# Reviewing a minibinder against a Dokdonella winged helix-turn-helix domain

The target was a winged helix-turn-helix domain-containing protein from Dokdonella, and the sequence used may be just one domain of it.

Target sequence: MRSPITYLFDDFRLDRSARELRRDGVPVTVPTRVFDCLLYLIENRERAVGRDELVAALWGRVDVSDAQLGQIVLRARRAIGDDGNDQRYIRTMPKFGYRWLA

The site was rich in arginine. Its helices presented Arg33, Trp59, Ala67, Gln68, Gly70, Gln71, Leu74, Arg75 and Arg78, while loops supplied Pro31, Gly60, Arg61, Asp63 and Ser65. The binder, 69 residues long, faced it with two helices and their connecting loop.

Starting design: HLEELREEYREIREENDRLLAFYAENYDSLSPETRRLVDERMDEADELMDKIYAEIRAEARAEAARAAQ

Predicted starting complex, target first:
Amino acid sequence: MRSPITYLFDDFRLDRSARELRRDGVPVTVPTRVFDCLLYLIENRERAVGRDELVAALWGRVDVSDAQLGQIVLRARRAIGDDGNDQRYIRTMPKFGYRWLA
Amino acid sequence: HLEELREEYREIREENDRLLAFYAENYDSLSPETRRLVDERMDEADELMDKIYAEIRAEARAEAARAAQ
Repeated sequence: MRSPITYLFDDFRLDRSARELRRDGVPVTVPTRVFDCLLYLIENRERAVGRDELVAALWGRVDVSDAQLGQIVLRARRAIGDDGNDQRYIRTMPKFGYRWLA
Repeated sequence: HLEELREEYREIREENDRLLAFYAENYDSLSPETRRLVDERMDEADELMDKIYAEIRAEARAEAARAAQ
């Protein structure tokens, strides 16, 4: 069938086909929308992803508050141990959106 | 009926946004158990808003269809 696609960073594995995040081989449980956030940013890592683009990708609608988006990104960061001060994996692009840096 | 659905959506979002603001401000001081419970509450709100939004979309289409007749 299709070959699995797995993204590797630090001690994490994100498996697109299985829709699974693992750290050191141990599953990290995240809600579907948090997983989709990680996946979307990783798959678009070559560019910044605008706020409206990310909202549409994650919710399929525009009537989503900044607080809702911010919380999904916060949970995505915490799921992968992304220190808010360094923003090692998910960088906030002020007034625009977010970018995957790993 | 449509306006009632839209008002319900906004009320849930506003209440959830207050919870999100509290959570963001206090995250580091909360126990792991409390964090899990807040995460669950926010997930429930997110799912409910998705459901109501789908109802808003369906009702808006139905109203447009009736008006076109």

Nothing was assayed, so every structure and every effect on binding described here is a model's prediction. Each round mutated the binder's parent sequence, the best design up to that point.

## Round 1: tyrosine 9 to phenylalanine, serine 29 to arginine

The calculation favored this pair of mutations. On the binder's first helix, Tyr9 had hydrogen-bonded to target Arg61 and the backbone of Asp63. Phe9 lost those bonds but still lay against both residues, suggesting that the ring mattered more than the hydroxyl. Loop position 29 had no steady target contact before or after. Neither mutation was tested alone, and both entered the parent sequence.

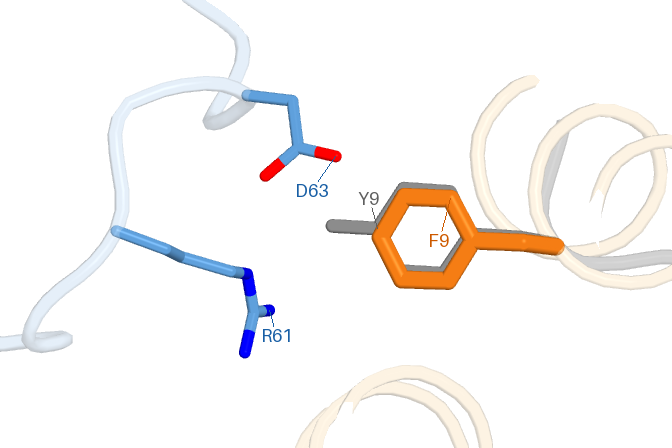
Tyrosine 9 to phenylalanine beside target Arg61 and Asp63, with the old side chain gray, the new one orange and target residues blue. Each close-up shows one of several predicted models, with close polar atoms joined by dashes; some don't hold up in repeat predictions, and the text doesn't count them.

## Round 2: methionine 42 to aspartate, aspartate 43 to leucine

Computed binding went down sharply with these second-helix mutations. Met42 had rested against target Gln71 and Arg75, while Asp43 formed a salt bridge with Arg75. Asp42 took over that bridge and still touched Gln71, and Leu43 met Pro31. Further away, the binder's Phe9 lost its contacts. Moving the acid apparently did not compensate for losing methionine's nonpolar bulk or the original bridge, and the pair was dropped.

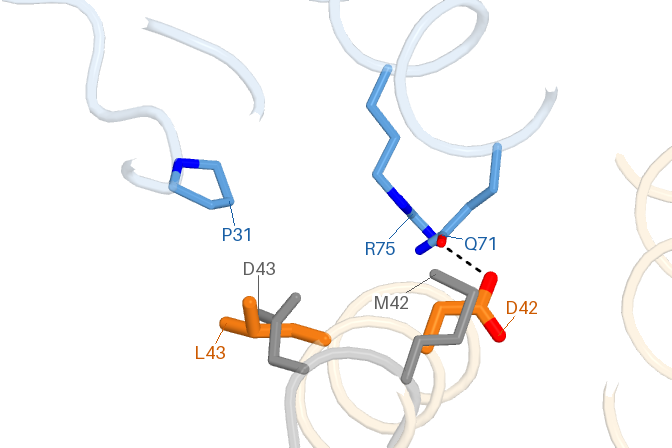
Methionine 42 to aspartate and aspartate 43 to leucine, with target Pro31, Gln71 and Arg75.

## Round 3: tyrosine 27 to tryptophan

This single mutation in the binder's loop scored above the parent sequence. Both rings leaned on target Arg78, but tryptophan's broader, electron-rich face probably suited the arginine better. Elsewhere, the binder's Asp39 gained a salt bridge with Arg75 and Asp17 touched Ala67, while Phe9 slipped off Arg61. Trp27 was carried forward.

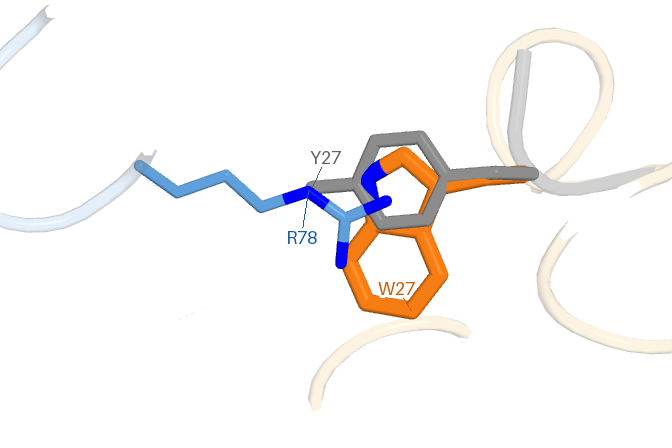
Tyrosine 27 to tryptophan beside target Arg78.

## Round 4: alanine 24 to methionine, aspartate 28 to arginine

The calculation disfavored this pair. Neither original residue had touched the target steadily. Met24, on the first helix, now reached target Gly70, Gln71 and Leu74, and Arg28, in the loop, hydrogen-bonded to the backbone of Asp83. Those gains did not explain the decline. Replacing an acid with a base near an arginine-rich surface may have been costly. The pair was not kept.

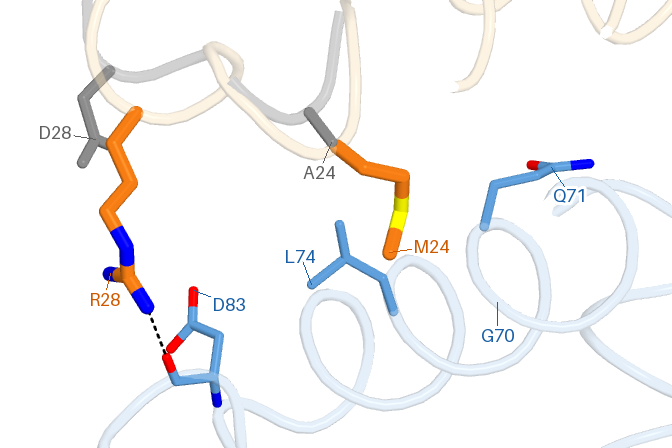
Alanine 24 to methionine and aspartate 28 to arginine, with target Gly70, Gln71, Leu74 and Asp83.

## Round 5: leucine 20 to isoleucine, isoleucine 52 to leucine

The variant with these two mutations scored below the parent sequence. Ile20, on the first helix, covered target Ala67, Gln68 and Gln71 just as leucine had, and position 52, on the second, had no steady target contact either way. The binder's Asp39 replaced Met42 in lying against Arg75. The contacts offered no clear cause, and the parent sequence stood.

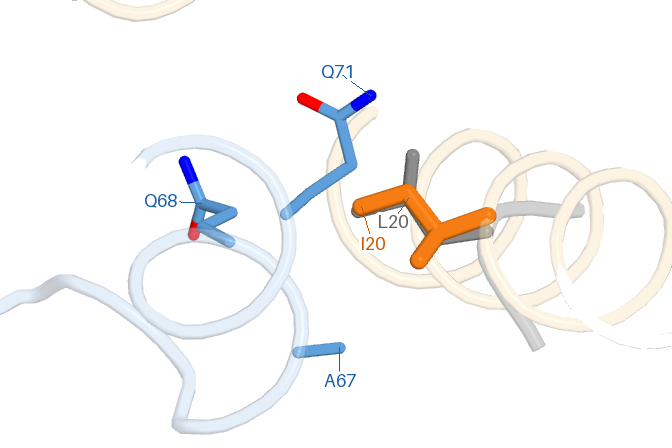
Leucine 20 to isoleucine against target Ala67, Gln68 and Gln71.

## Round 6: leucine 20 to isoleucine, alanine 24 to methionine, arginine 35 to valine, aspartate 39 to glutamate

Computed binding went up with these four mutations. Ile20 kept leucine's partners, and Met24 again reached target Gly70, Gln71 and Leu74. On the second helix, Glu39 preserved the salt bridge with Arg75 and also lay along that side chain, plausibly thanks to its extra methylene. Position 35 had no steady target contact, though valine removed a positive charge from a binder facing many arginines.

All four entered the parent sequence, with no way to divide the credit. Ile20 and Met24 had each appeared in a losing pair, which shows how little a combined result says about one member.

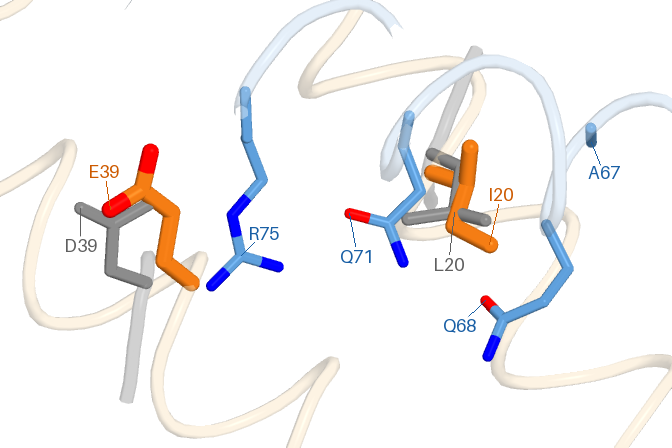
Leucine 20 to isoleucine and aspartate 39 to glutamate, with target Ala67, Gln68, Gln71 and Arg75.

## Round 7: tyrosine 53 to histidine

This second-helix mutation scored about level with the parent sequence. Histidine rested on target Arg61 as tyrosine had, so a smaller ring seemed sufficient there. Tyr53 was retained.

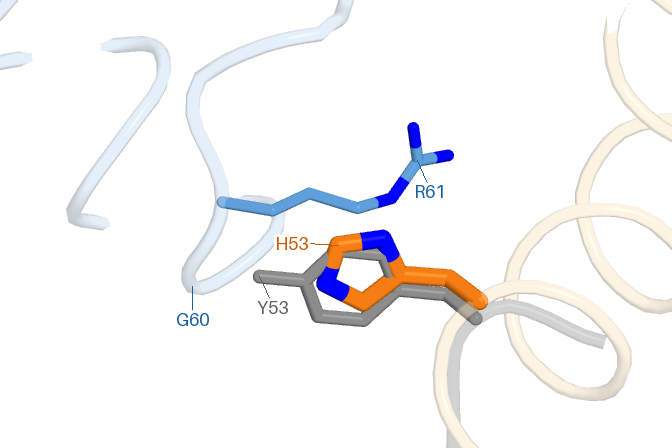
Tyrosine 53 to histidine near target Gly60 and Arg61.

## Round 8: arginine 13 to asparagine, methionine 24 to serine, glutamate 39 to tyrosine, aspartate 46 to glutamine

The calculation strongly disfavored this set. In the parent sequence, Arg13 on the first helix had formed a salt bridge with target Asp63, Glu39 with Arg75, and Asp46 on the second helix with Arg33. Asp46 had also hydrogen-bonded to Trp59 and Gln68, and Met24 had supplied nonpolar contact. The variant could not be placed reliably on the target, so its contacts were unknown. Removing so much charge pairing at once was a likely cause, and the set was discarded.

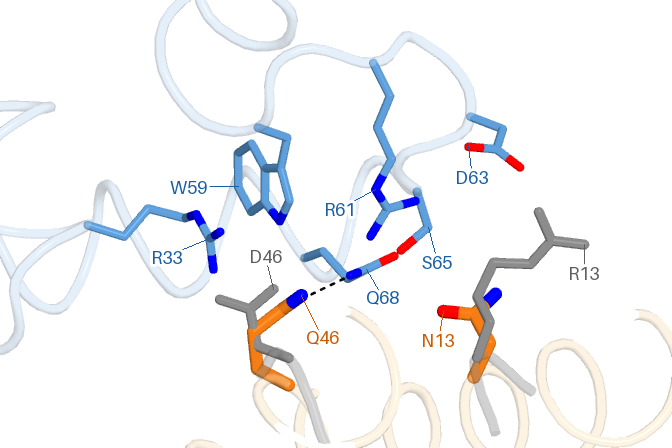
Aspartate 46 to glutamine and arginine 13 to asparagine, with target Arg33, Trp59, Arg61, Asp63, Ser65 and Gln68.

## Round 9: phenylalanine 9 to tyrosine, tyrosine 53 to leucine

With this pair, computed binding went down. Tyr9 only grazed target Arg61 and Asp63, where phenylalanine had sat closely, while Leu53 kept the contact with Arg61. The result agreed with round 1 in pointing to phenylalanine at position 9, but losing the ring at 53 could also have contributed. Neither mutation was kept.

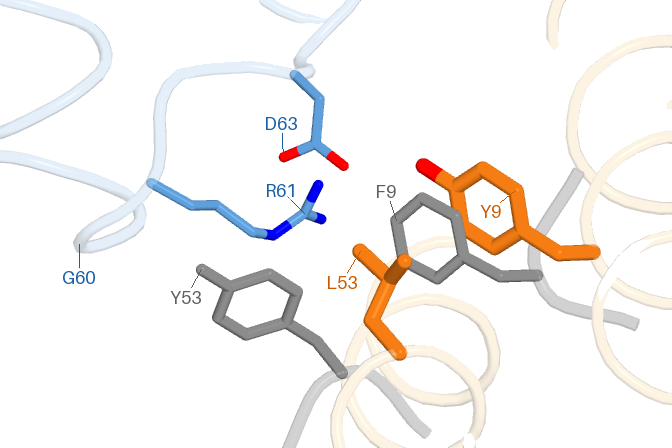
Phenylalanine 9 to tyrosine and tyrosine 53 to leucine, with target Gly60, Arg61 and Asp63.

## Round 10: aspartate 46 to glutamine, tyrosine 53 to tryptophan

These mutations together scored below the parent sequence. Gln46 still hydrogen-bonded to target Trp59 but gave up the bond to Gln68 and the salt bridge with Arg33. Trp53 spread over Arg61 and Asp63, while the binder's Tyr23 and Met42 lost touch with Gln71. The missing charge was a plausible cause, though the bulkier ring could not be excluded. The pair was dropped.

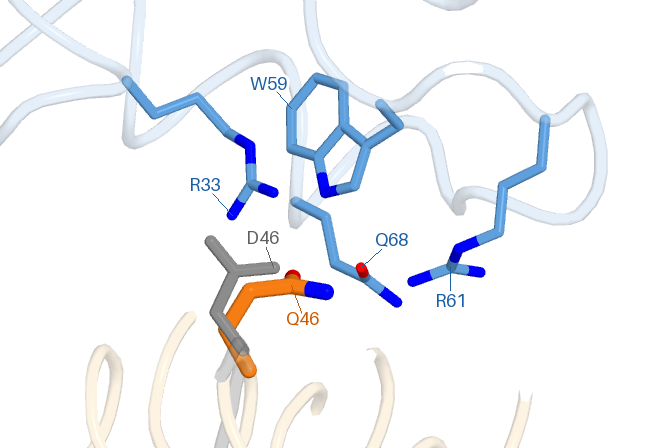
Aspartate 46 to glutamine among target Arg33, Trp59, Arg61 and Gln68.

## Round 11: methionine 49 to leucine

Computed binding was essentially unchanged. Both side chains merely brushed target Arg61 from the second helix, so the exchange probably had little to alter. Met49 stayed.

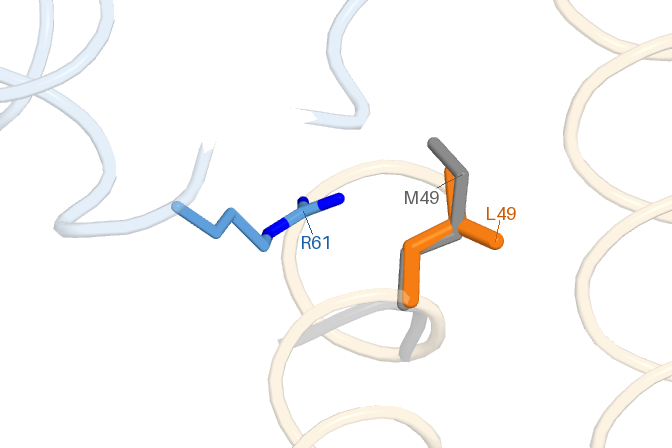
Methionine 49 to leucine near target Arg61.

## Round 12: asparagine 16 to serine

The calculation had no real preference between these first-helix residues. Each made only glancing contact with target Gln68, and small rearrangements elsewhere brought no net benefit. Asn16 remained in the parent sequence.

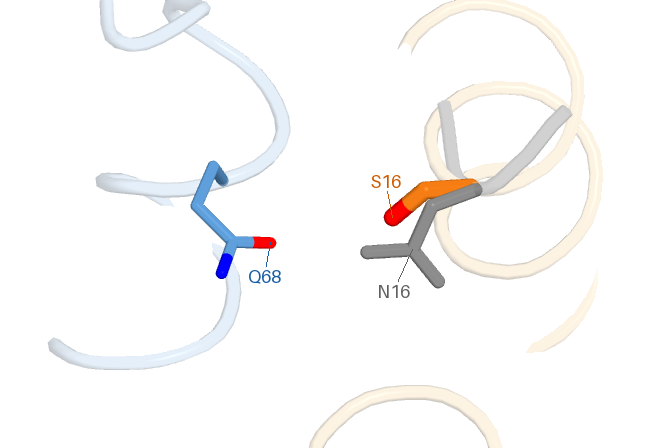
Asparagine 16 to serine near target Gln68.

## Round 13: arginine 13 to aspartate, aspartate 46 to leucine

This variant scored far below the parent sequence. Asp13 lost the salt bridge with target Asp63 and only skimmed Gln68. Leu46 leaned on Gln68 but could neither pair with Arg33 nor form side-chain hydrogen bonds. Putting an acid near an acid, and a hydrocarbon in a polar pocket, probably compounded the losses. Both mutations were discarded.

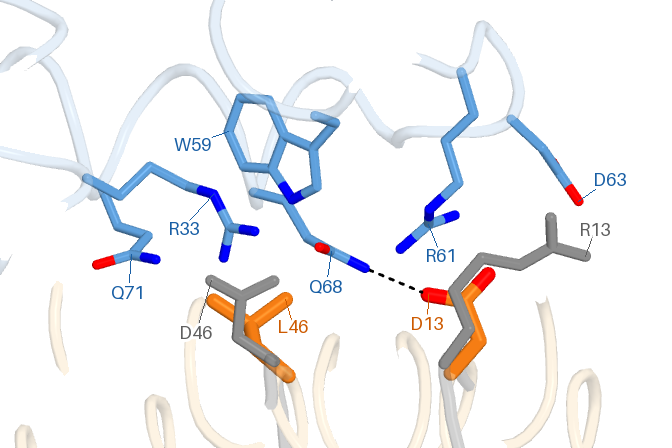
Aspartate 46 to leucine and arginine 13 to aspartate, with target Arg33, Trp59, Arg61, Asp63, Gln68 and Gln71.

## Round 14: tyrosine 23 to glycine

The calculation disfavored this first-helix mutation. Tyr23 had lain across target Gln71 and Arg75, whereas glycine made no steady contact, and the neighboring Met24 lost Gly70. A new hydrogen bond from the binder's Asn16 to Gln68 did not make up the difference. The lost ring surface was the likely cause, perhaps along with glycine's tendency to loosen helices. Tyr23 was retained.

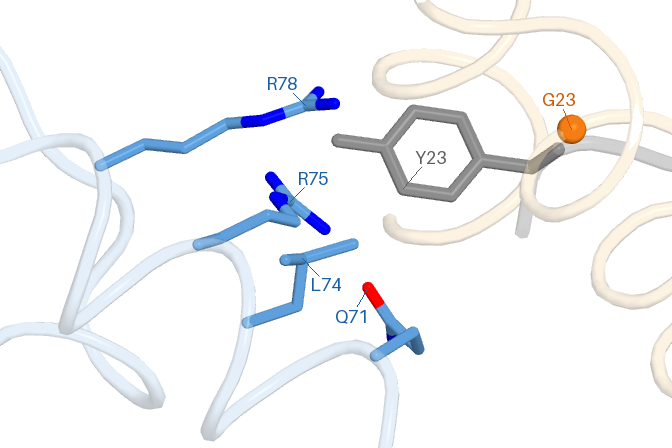
Tyrosine 23 to glycine, with target Gln71, Leu74, Arg75 and Arg78.

## Round 15: arginine 13 to methionine, asparagine 16 to glutamine, isoleucine 20 to threonine, aspartate 46 to asparagine

Computed binding went down with this set. Gln16 and Thr20 each gained a hydrogen bond to target Gln68, and Asn46 preserved the bonds to Trp59 and Gln68. However, Asn46 lost the salt bridge with Arg33, and Met13 hardly reached Asp63. Neutral hydrogen bonds seemed a poor substitute for charge pairs, although the reduced nonpolar surface at position 20 may also have mattered. None of these mutations was kept.

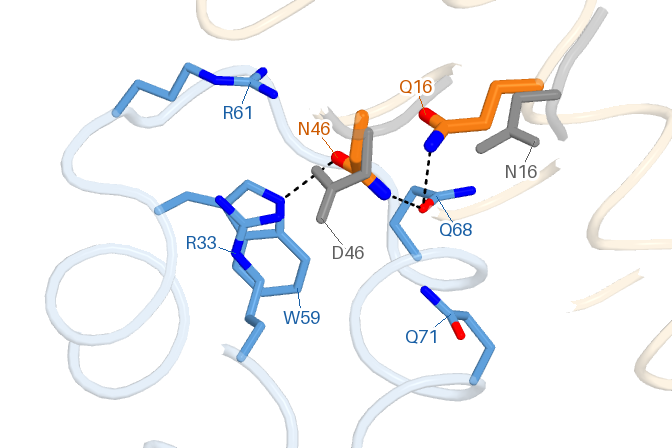
Aspartate 46 to asparagine and asparagine 16 to glutamine, with target Arg33, Trp59, Arg61, Gln68 and Gln71.

## Round 16: methionine 24 to leucine

This mutation scored about the same as the parent sequence. Leu24 touched target Gln71 but fell short of Gly70 and Leu74, suggesting that methionine's longer reach was not essential. Met24 stayed.

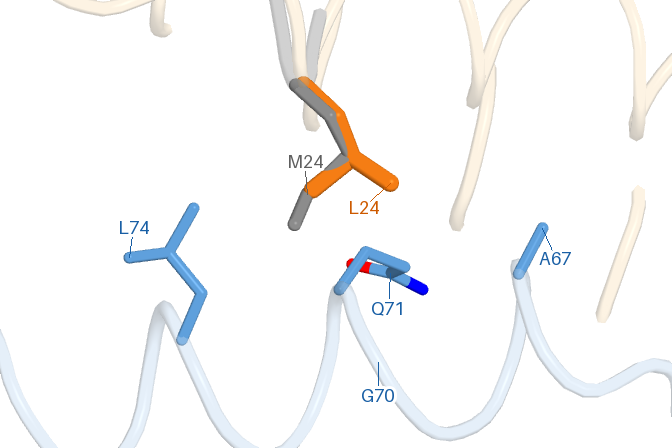
Methionine 24 to leucine near target Ala67, Gly70, Gln71 and Leu74.

## The resulting design

The best design was the one from round 6, carrying Phe9, Ile20, Met24, Trp27, Arg29, Val35 and Glu39. It scored far above the starting design, and its interface was predicted with confidence.

Final sequence: HLEELREEFREIREENDRLIAFYMENWDRLSPETVRLVEERMDEADELMDKIYAEIRAEARAEAARAAQ

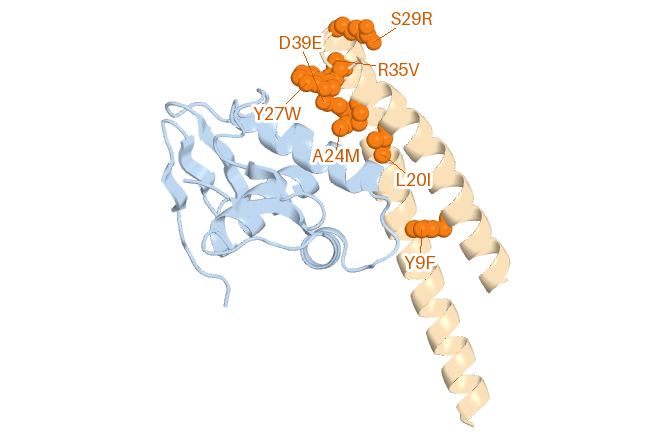
The whole final complex, with the target pale blue, the binder pale orange and side chains that differ from the start as orange spheres.

## What the predictions favor at this site

The predictions favored matched charges: binder Arg13 against target Asp63, Asp46 against Arg33, Glu39 and Asp43 against Arg75, and the untested Asp50 against Arg33 and Arg61. Every variant that replaced Asp46 scored lower, including those that also replaced Arg13, though neither position was mutated alone.

They also favored aromatic rings against the target's arginines. Binder Trp27 on Arg78 and Tyr23 on Gln71 and Arg75 had the clearest support, from single mutations. Phe9 beside Arg61 and Asp63 appeared preferable to tyrosine, and position 53 accepted tyrosine or histidine. Binder Ile20, Met24 and Met42 provided nonpolar cover around target Gln71, with leucine serving about as well at 24. The peripheral positions 16 and 49 tolerated the conservative mutations tried.

The changes to avoid, by these predictions, were neutralizing or reversing the paired charges, moving the acid from 43 to 42 at methionine's expense, and stripping the side chain from 23. Added contacts alone did not reliably raise computed binding.